Antibody Fv designs against a CheY-like chemotaxis protein from Leeuwenhoekiella

Target sequence: MPETPTTLSVLAVDDNKLNLILLSQLLKLLGLSSDLAYSGAEAIEKAKFNDYQVIFMDIHMPEIDGFMATQEIRKYNQDVLIFALSADTTKPAIQKGLKSGMNAYLSKPITKDRLVAVLKEYLGDAIISLSA

Starting Fv, with heavy (H:) and light (L:) chains each numbered sequentially: VH: EVQLVESGGGLIQPGGSLRLSCAASGFTSSFGSMSWVRQAPGKGLEWVSVILPGGDPYYADSVKGRFTISRDNSKNTLYLQMSSLRAEDTAVYYCARRAQIALAYWGQGTMVTVSS VL: DIQMTQSPFTLSASVGDRVTITCRASQSIDDFLNWYQQKPGKAPKLLIYATSNLHSGVPSRFSGSESGTDFTLTISSLQPEDFATYYCQQEYGNRFTFGQGTKVEIK

A model of the two together, with the target as the first chain:
């Protein structure tokens, strides 16, 4: 039996509120909650002052995009897992994400199964099985 | 400055046990996967084991059932408990840590010799 | 497990030569292929991550590319400090495998 559920500190970043609501709901199905950021600038600031373990980073945002936000966060944190969210899954876009410091590049729309798979791959089964 | 320092290697007889340690320093977080990689004298690199941030271990088939990877986050230390040692386990054992998606940080290695 | 077949095992070259090392994966690994350099008595050093991205401080004479399941490390003009053994490594999933290594020696 797991003891107290491990609380994973998660930040979800997207300039579209509906996308964040959807992602938040998917995370809740897994027993996880998240902080929200509505811009790249907000994401950088929240990541600087909070010890997030996972960031879901939308790519296409006005002014500071997901690539730029990732580069800024990596100046201070090499360990946080940063997963890109984008409709653009071309090889050049994925490579740019990896070069900027992202751990994986996920397609929109994100599904529960895809979310479970990426979290299990990088964090392990114990984190995800808490909500089953 | 990031450092990984292995210790605990030595000479051991077949069937024996040995525990390797890897002290990590300079990391801002203990939240990262860590690996053991070994290299037999004159041979190539062989991945041995990884432990994920959640504590889940994975092992190469050649060591599964005989080796146990573990970590103590309060001490920033990675361990490899080796048992039922064989001559083919003779190698330099490296501790390595993933940065983003690659093994960017490596220790200097510790030598394990399994010989009668 | 995913097999990584590296060739050649040994390569003799002169300073200034263009050097090419190939690594073939037994199945698709997407872009999750890394290259490491190792000198005698030293730990391996990361050169290239995710097929083609140079690790910090790696000279631009190093480059990586892929075609299907074939991955290539190229040194455009070999320097004295480049005589070493090179390894590819896949990280598709949590069971990593290395190629057998390519020793680059002075001709």
């Amino acid at each position: 039996m797991p003891e107290t559920p491990t609380t994973l500190s998660v930040l979800a970043v997207d300039d579209n509120k509906l996308n964040l609501i959807l992602l938040s709901q998917l995370l809740k199905l897994l027993g996880l909650s998240s902080d929200l950021a509505y811009s790249g600038a907000e994401a950088i600031e929240k990541a600087k002052f909070n010890d997030y373990q996972v960031i879901f980073m939308d790519i296409h945002m006005p002014e500071i995009d997901g690539f730029m936000a990732t580069q800024e966060i990596r100046k201070y944190n090499q360990d946080v897992l940063i997963f890109a969210l984008s409709a653009d899954t071309t090889k050049p876009a994925i490579q740019k994400g990896l070069k900027s410091g992202m751990n994986a590049y996920l397609s929109k729309p994100i599904t529960k199964d895809r979310l479970v798979a990426v979290l299990k791959e990088y964090l392990g089964d114990a984190i995800i099985s808490l909500s089953a | 400055e990031v450092q990984l320092v292995e210790s605990g290697g030595g000479l051991i007889q077949p069937g024996g046990s040995l525990r390797l340690s890897c002290a990590a320093s300079g990391f801002t977080s203990s939240f990262g996967s860590m690996s053991w990689v070994r290299q037999a004298p004159g041979k190539g690199l062989e991945w041995v084991s990884v432990i994920l941030p959640g504590g889940d271990p994975y092992y190469a088939d050649s060591v599964k059932g005989r080796f146990t990877i573990s970590r103590d986050n309060s001490k920033n230390t990675l361990y490899l408990q080796m048992s039922s040692l064989r001559a083919e386990d003779t190698a330099v054992y490296y501790c390595a840590r993933r940065a983003q998606i690659a093994l960017a940080y490596w220790g200097q290695g510790t030598m394990v010799t399994v010989s009668s | 497990d995913i097999q990584m077949t590296q060739s050649p095992f040994t390569l003799s070259a002169s300073v200034g030569d263009r050097v090419t090392i190939t690594c073939r994966a037994s199945q698709s690994i997407d872009d999750f292929l890394n290259w490491y350099q190792q000198k005698p008595g030293k730990a391996p050093k990361l050169l290239i991550y995710a097929t083609s991205n140079l690790h910090s401080g790696v000279p631009s004479r190093f480059s990586g590319s892929e075609s299907g399941t074939d991955f290539t490390l190229t040194i455009s003009s070999l320097q004295p400090e480049d005589f070493a053994t090179y390894y590819c490594q896949q990280e598709y999933g949590n069971r990593f495998t290395f190629g057998q290594g390519t020793k680059v020696e002075i001709k």

All structures and changes in binding were computed predictions, and none was checked by experiment.

The first variant combined H:L52Q, H:D56E and L:G93D and gave a large predicted loss against the starting design. H:L52 had rested on target L123, H:D56 had touched G124 and hydrogen-bonded to the D125 backbone, and L:G93 had grazed E121. The variant could not be placed reliably on the target, leaving the three effects unresolved.

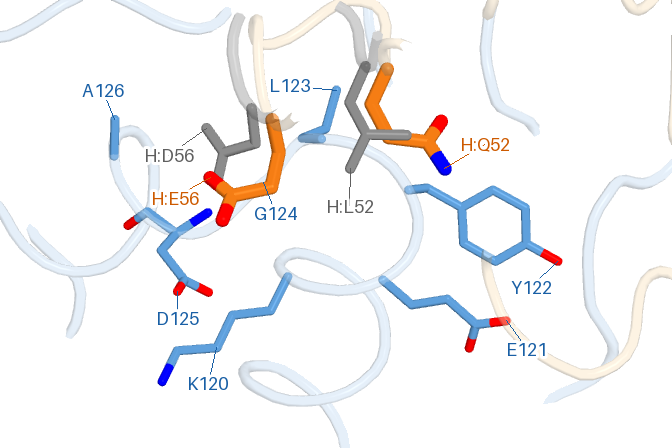
H:D56E and H:L52Q overlaid on the earlier pose near target K120 to A126, with old side chains gray, new ones orange and target residues blue. Dashes in these pictures mark polar contacts in a single prediction; the text goes by what most predictions agree on, which may be fewer bonds.

H:R97V alone scored far below the starting design, still the running best. The arginine, in CDR-H3, had formed a salt bridge with target D79. No dependable pose emerged with valine, which is short and uncharged, so the charge pair probably helped anchor the Fv.

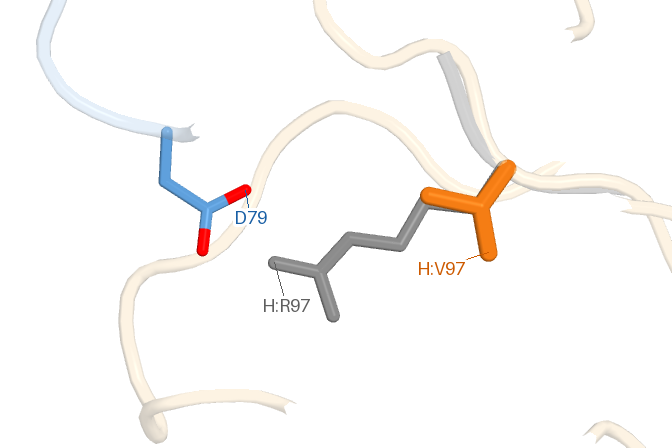
H:R97V overlaid on the earlier pose, with target D79.

With H:S29T in CDR-H1, the modelled interface deteriorated sharply. The serine had also lain against target D79. Threonine keeps the hydroxyl and adds a methyl group, which may have crowded the site, but the new pose was too uncertain to show this.

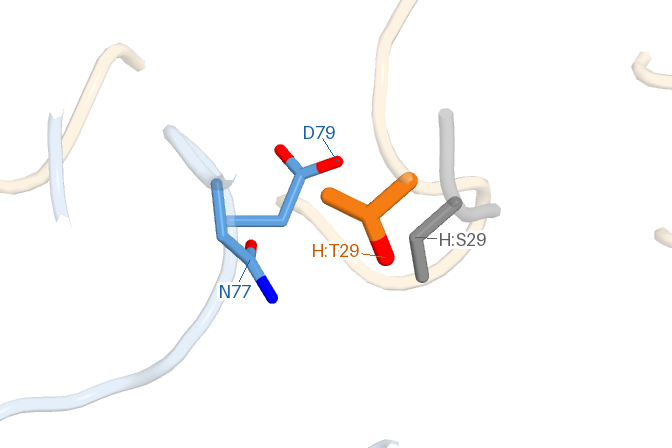
H:S29T overlaid on the earlier pose, beside target N77 and D79.

Together, H:S29D, H:G54V and L:Y49D were predicted to be strongly deleterious. Originally, H:S29 met target D79, H:G54 made a backbone-to-backbone hydrogen bond with L123, and L:Y49 brushed L98 and K99. An aspartate beside D79 could have been repelled, although without a credible pose no single replacement could be blamed.

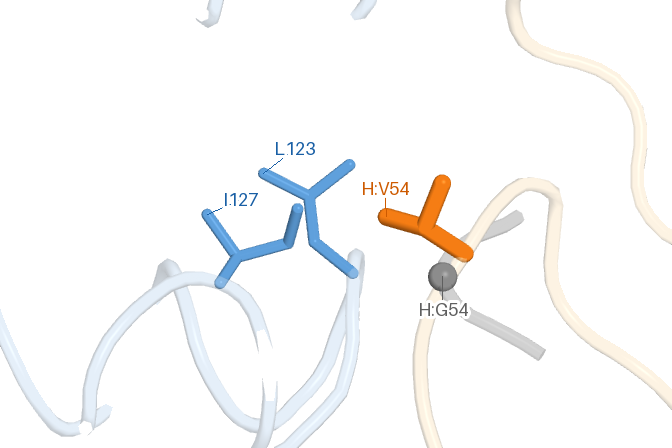
H:G54V overlaid on the earlier pose, near target L123 and I127.

H:R98K was predicted to be neutral, and the starting design remained the running best. This CDR-H3 arginine had only skimmed target Y122, and the lysine was similarly marginal at D79. The replacement kept the positive charge and had little contact to lose.

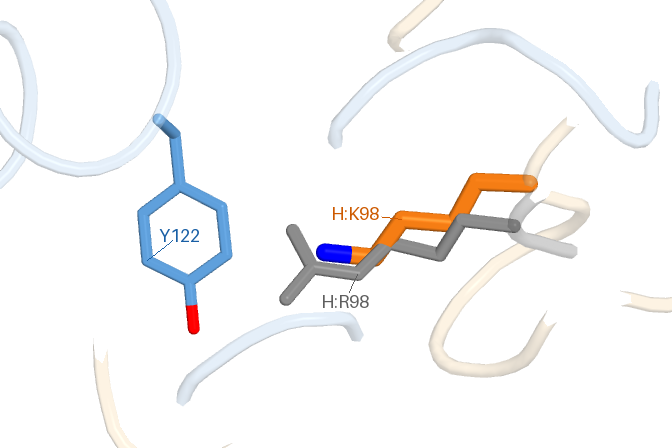
H:R98K, shown with target Y122.

A variant with H:F31M, H:R98K and L:G93R gave a predicted gain and became the running best. H:F31 had contacted target L8, Q53 and L123, whereas methionine retained only Q53. Neither H:K98 nor L:R93 engaged the target consistently, but the unchanged L:F32 came to rest on L98. The contacts did not clearly explain the gain, and all three replacements were carried forward without individual credit.

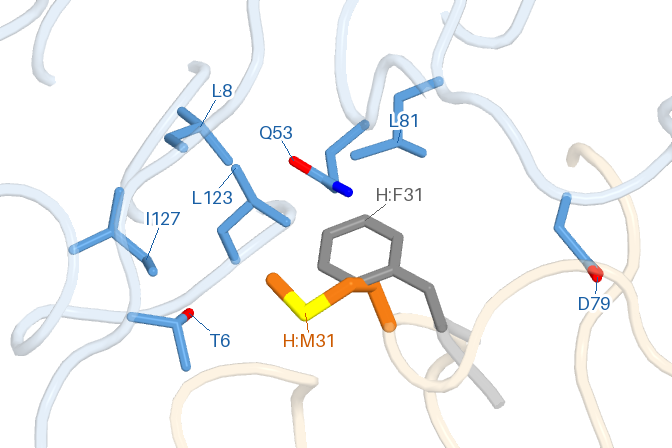
H:F31M among target residues including L8, Q53 and L123.

Adding H:P53Q, H:D56S and L:S52D was predicted to be very harmful. H:P53 had sat against target L123, H:D56 had engaged G124 and the D125 backbone, and L:S52 had lightly touched Q95. No convincing complex was obtained, so the loss could be assigned only to the combination.

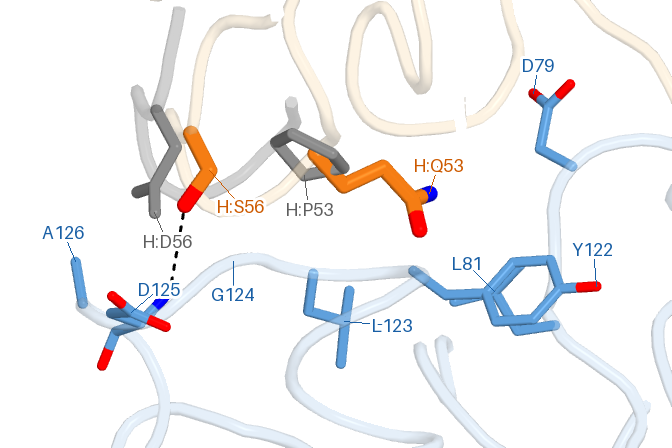
H:D56S and H:P53Q near target Y122 to A126.

L:F96L, in CDR-L3, scored about level with the running best and was not kept. Neither side chain made lasting contact with the target, consistent with a position outside the interface.

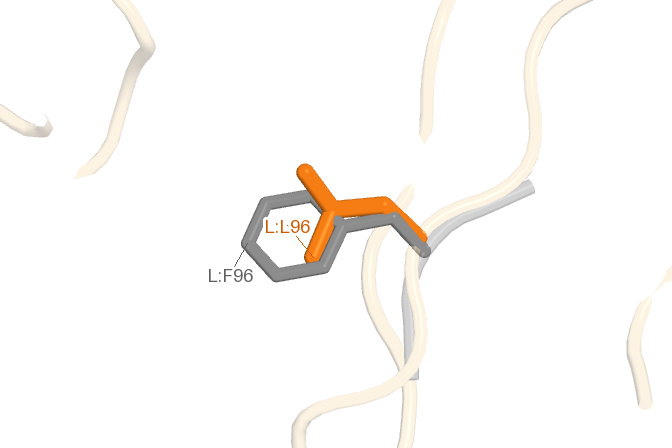
L:F96L, with no target residue near enough to draw.

A large predicted loss followed from H:P53D alone. The proline had given target L123 a nonpolar partner and probably helped shape CDR-H2. Aspartate would bring charge to that leucine and loosen the backbone, though the variant had no reliable pose in which to check either idea.

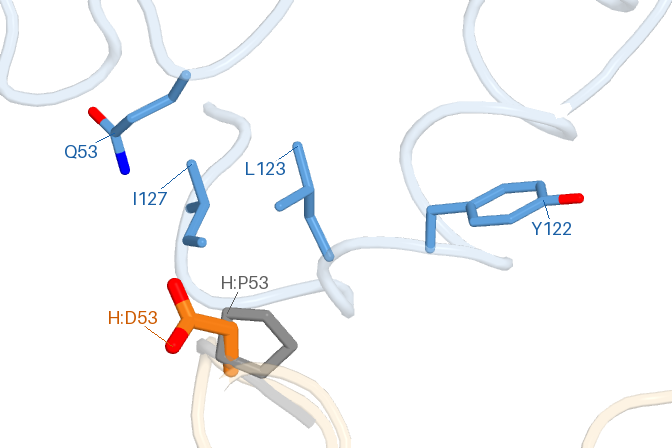
H:P53D near target Q53, Y122, L123 and I127.

The modelled interface also deteriorated greatly with L:F32D in CDR-L1. The phenylalanine had covered target L98, while aspartate found no stable partner, and H:I101 lost its contact with N103. This helical face of the target appeared to need a hydrophobic side chain against it.

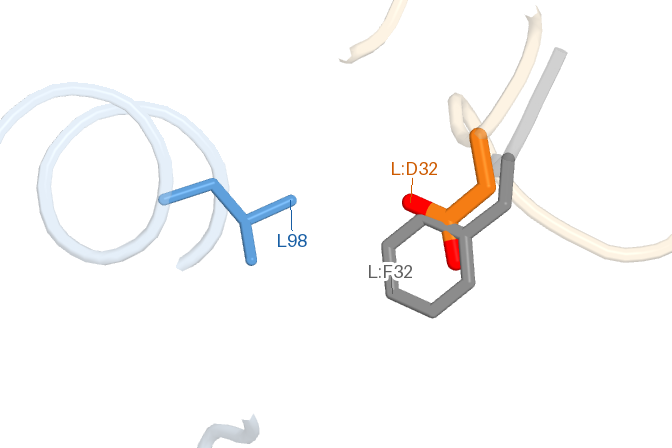
L:F32D, shown with target L98.

The combination of H:L52V, H:R97G and L:N94R scored far below the running best. It altered the residues that contacted target L123, formed the salt bridge with D79 and hydrogen-bonded to the E121 backbone, respectively. Its placement was uncertain. Losing H:R97 was a plausible cause given the H:R97V result, but the other replacements may have contributed.

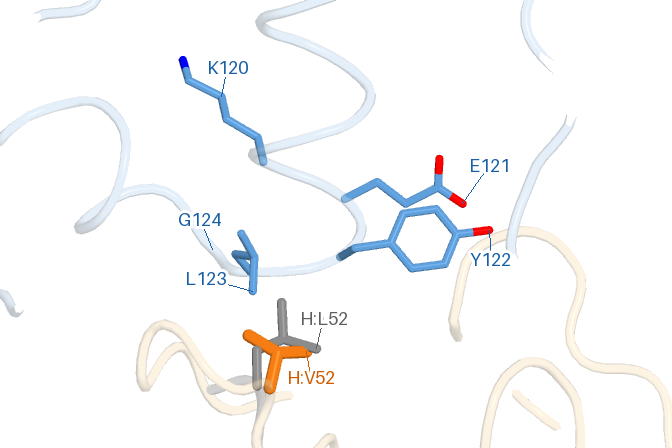
H:L52V overlaid on the earlier pose, near target K120 to G124.

H:P53F, H:D56R and L:Y49L together were predicted to be highly deleterious. The original residues had met target L123, the G124–D125 segment and, faintly, L98 and K99. Arginine might have been expected to suit D125, but no trustworthy pose resulted. This variant, like the others lacking H:P53, was not carried forward.

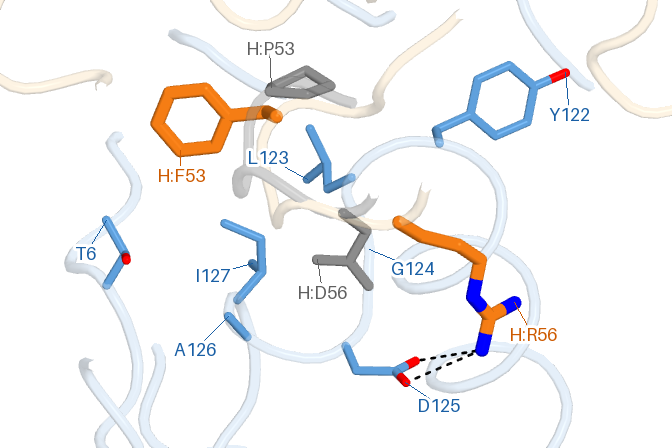
H:D56R and H:P53F near target T6 and Y122 to I127.

H:M31K was predicted to be beneficial and became the running best. Methionine had simply leaned on target Q53, whereas lysine formed a salt bridge with D51. A similarly long, flexible side chain with a positive tip evidently suited this acidic loop residue.

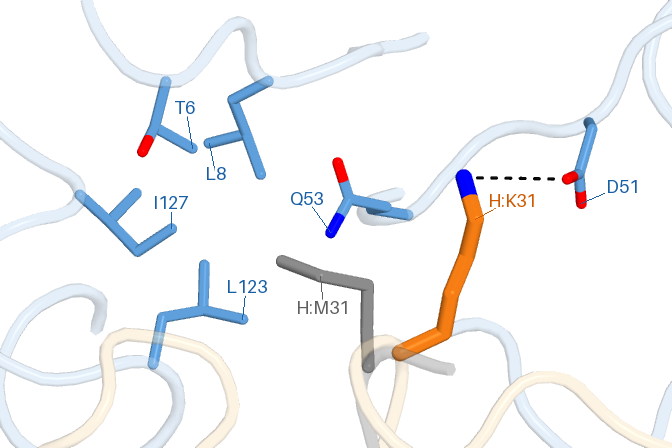
H:M31K among target residues including L8, D51 and Q53.

With H:G54L the modelled interface improved, and this variant took over as the running best. Leucine preserved the glycine's backbone hydrogen bond with target L123 and added contacts with L123, G124, A126 and I127. Elsewhere, the H:K31 backbone gained a hydrogen bond to Q53, and L:F32 reached I94. Covering a largely nonpolar patch probably explained the gain. The earlier loss with H:G54V, which had come with other replacements, therefore did not mean that glycine was required.

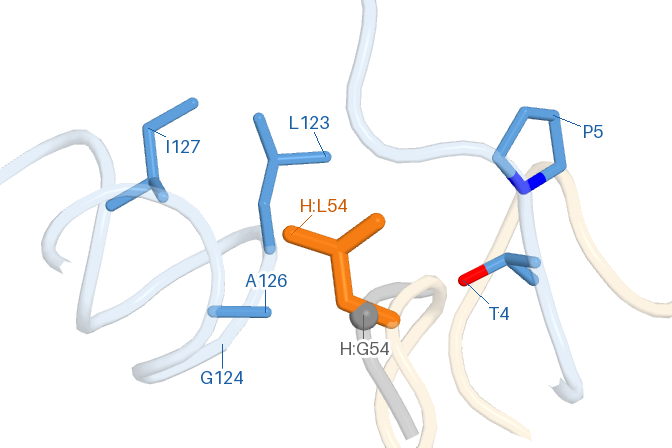
H:G54L beside target P5, L123, G124, A126 and I127.

H:L52R produced a large predicted loss. The arginine gave up the leucine's contact with target L123, instead touching G124, hydrogen-bonding to the K120 backbone and forming a salt bridge with D125. H:D56 gained a hydrogen bond to the A126 backbone, while H:L54 lost G124. The new polar interactions apparently could not make up for the nonpolar fit against L123.

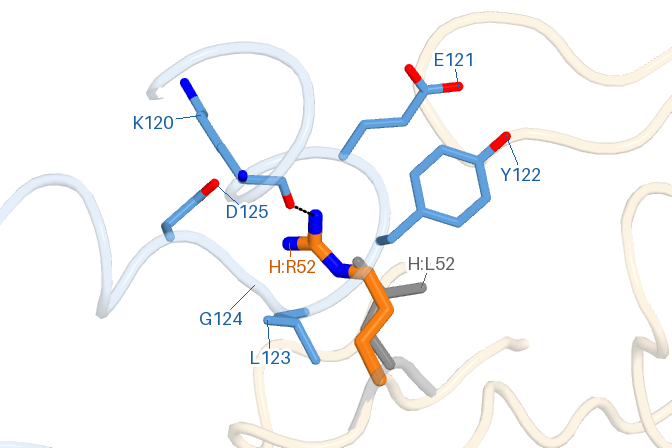
H:L52R near target K120 to D125.

On its own, H:D56S was predicted to be harmless but no better, and it was not kept. Serine maintained the hydrogen bond to the target D125 backbone and removed the like-charge pairing with that residue, but lost the aspartate's close fit against G124 and D125. H:L52 picked up G124 as H:L54 released it. These effects may have cancelled, and the result suggested that H:D56S had not driven the earlier loss alongside H:P53Q and L:S52D.

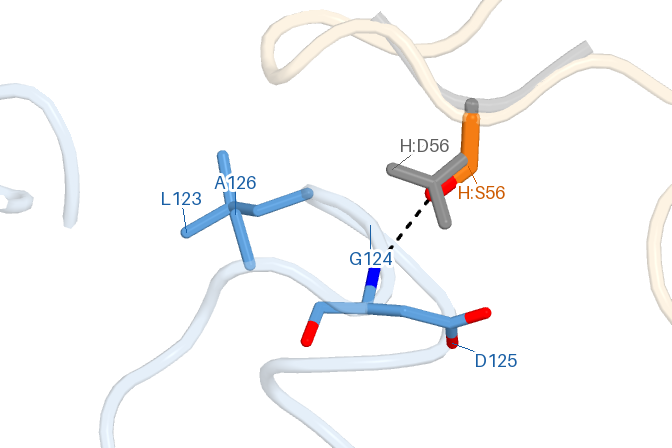
H:D56S beside target L123 to A126.

The best design overall carried H:F31K (by way of methionine), H:G54L, H:R98K and L:G93R. It scored far above the starting design in predicted binding, and its interface was modelled with confidence.

Final sequence: VH: EVQLVESGGGLIQPGGSLRLSCAASGFTSSKGSMSWVRQAPGKGLEWVSVILPLGDPYYADSVKGRFTISRDNSKNTLYLQMSSLRAEDTAVYYCARKAQIALAYWGQGTMVTVSS VL: DIQMTQSPFTLSASVGDRVTITCRASQSIDDFLNWYQQKPGKAPKLLIYATSNLHSGVPSRFSGSESGTDFTLTISSLQPEDFATYYCQQEYRNRFTFGQGTKVEIK

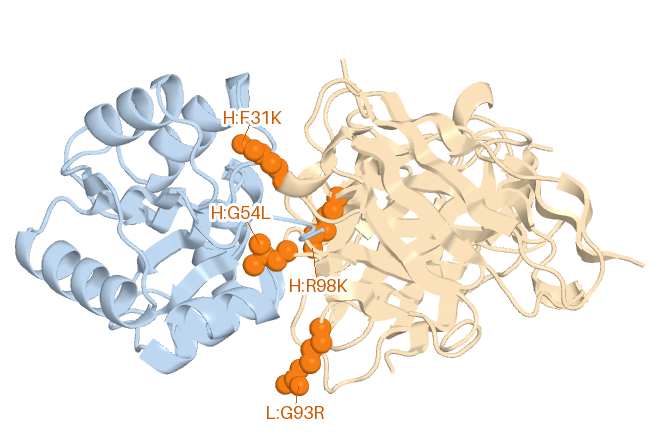
The final complex, with the target pale blue, the binder pale orange and side chains that differ from the start as orange spheres.

The predictions favored a binder that covered two nonpolar areas of the target. Around L123 and I127, this meant leucine at H:52, proline at H:53 and leucine at H:54, with the backbone hydrogen bond to L123 intact. Around I94 and L98, it meant the aromatic L:F32, with H:I101 and L:A50 also meeting L98. Positive side chains were favored opposite the target's acidic loop residues, with H:R97 at D79 and H:K31 at D51.

The final model also relied on hydrogen bonds from H:Q100 to the target's L98–N103 stretch, from L:A50 and L:S52 to Q95, and from L:Y49 and L:N94 to the K99 and E121 backbones, plus a salt bridge from L:E66 to K91. None of these residues was tested individually. H:56 accepted either aspartate or serine as a partner for the D125 backbone, and conservative replacements at H:98 and L:96 made little difference.

The predictions argued against putting charge at H:52, H:53 or L:32, removing H:R97, or enlarging H:S29 even to threonine. An added salt bridge was favored at H:31, but not at H:52, where it came at the cost of hydrophobic contact with L123.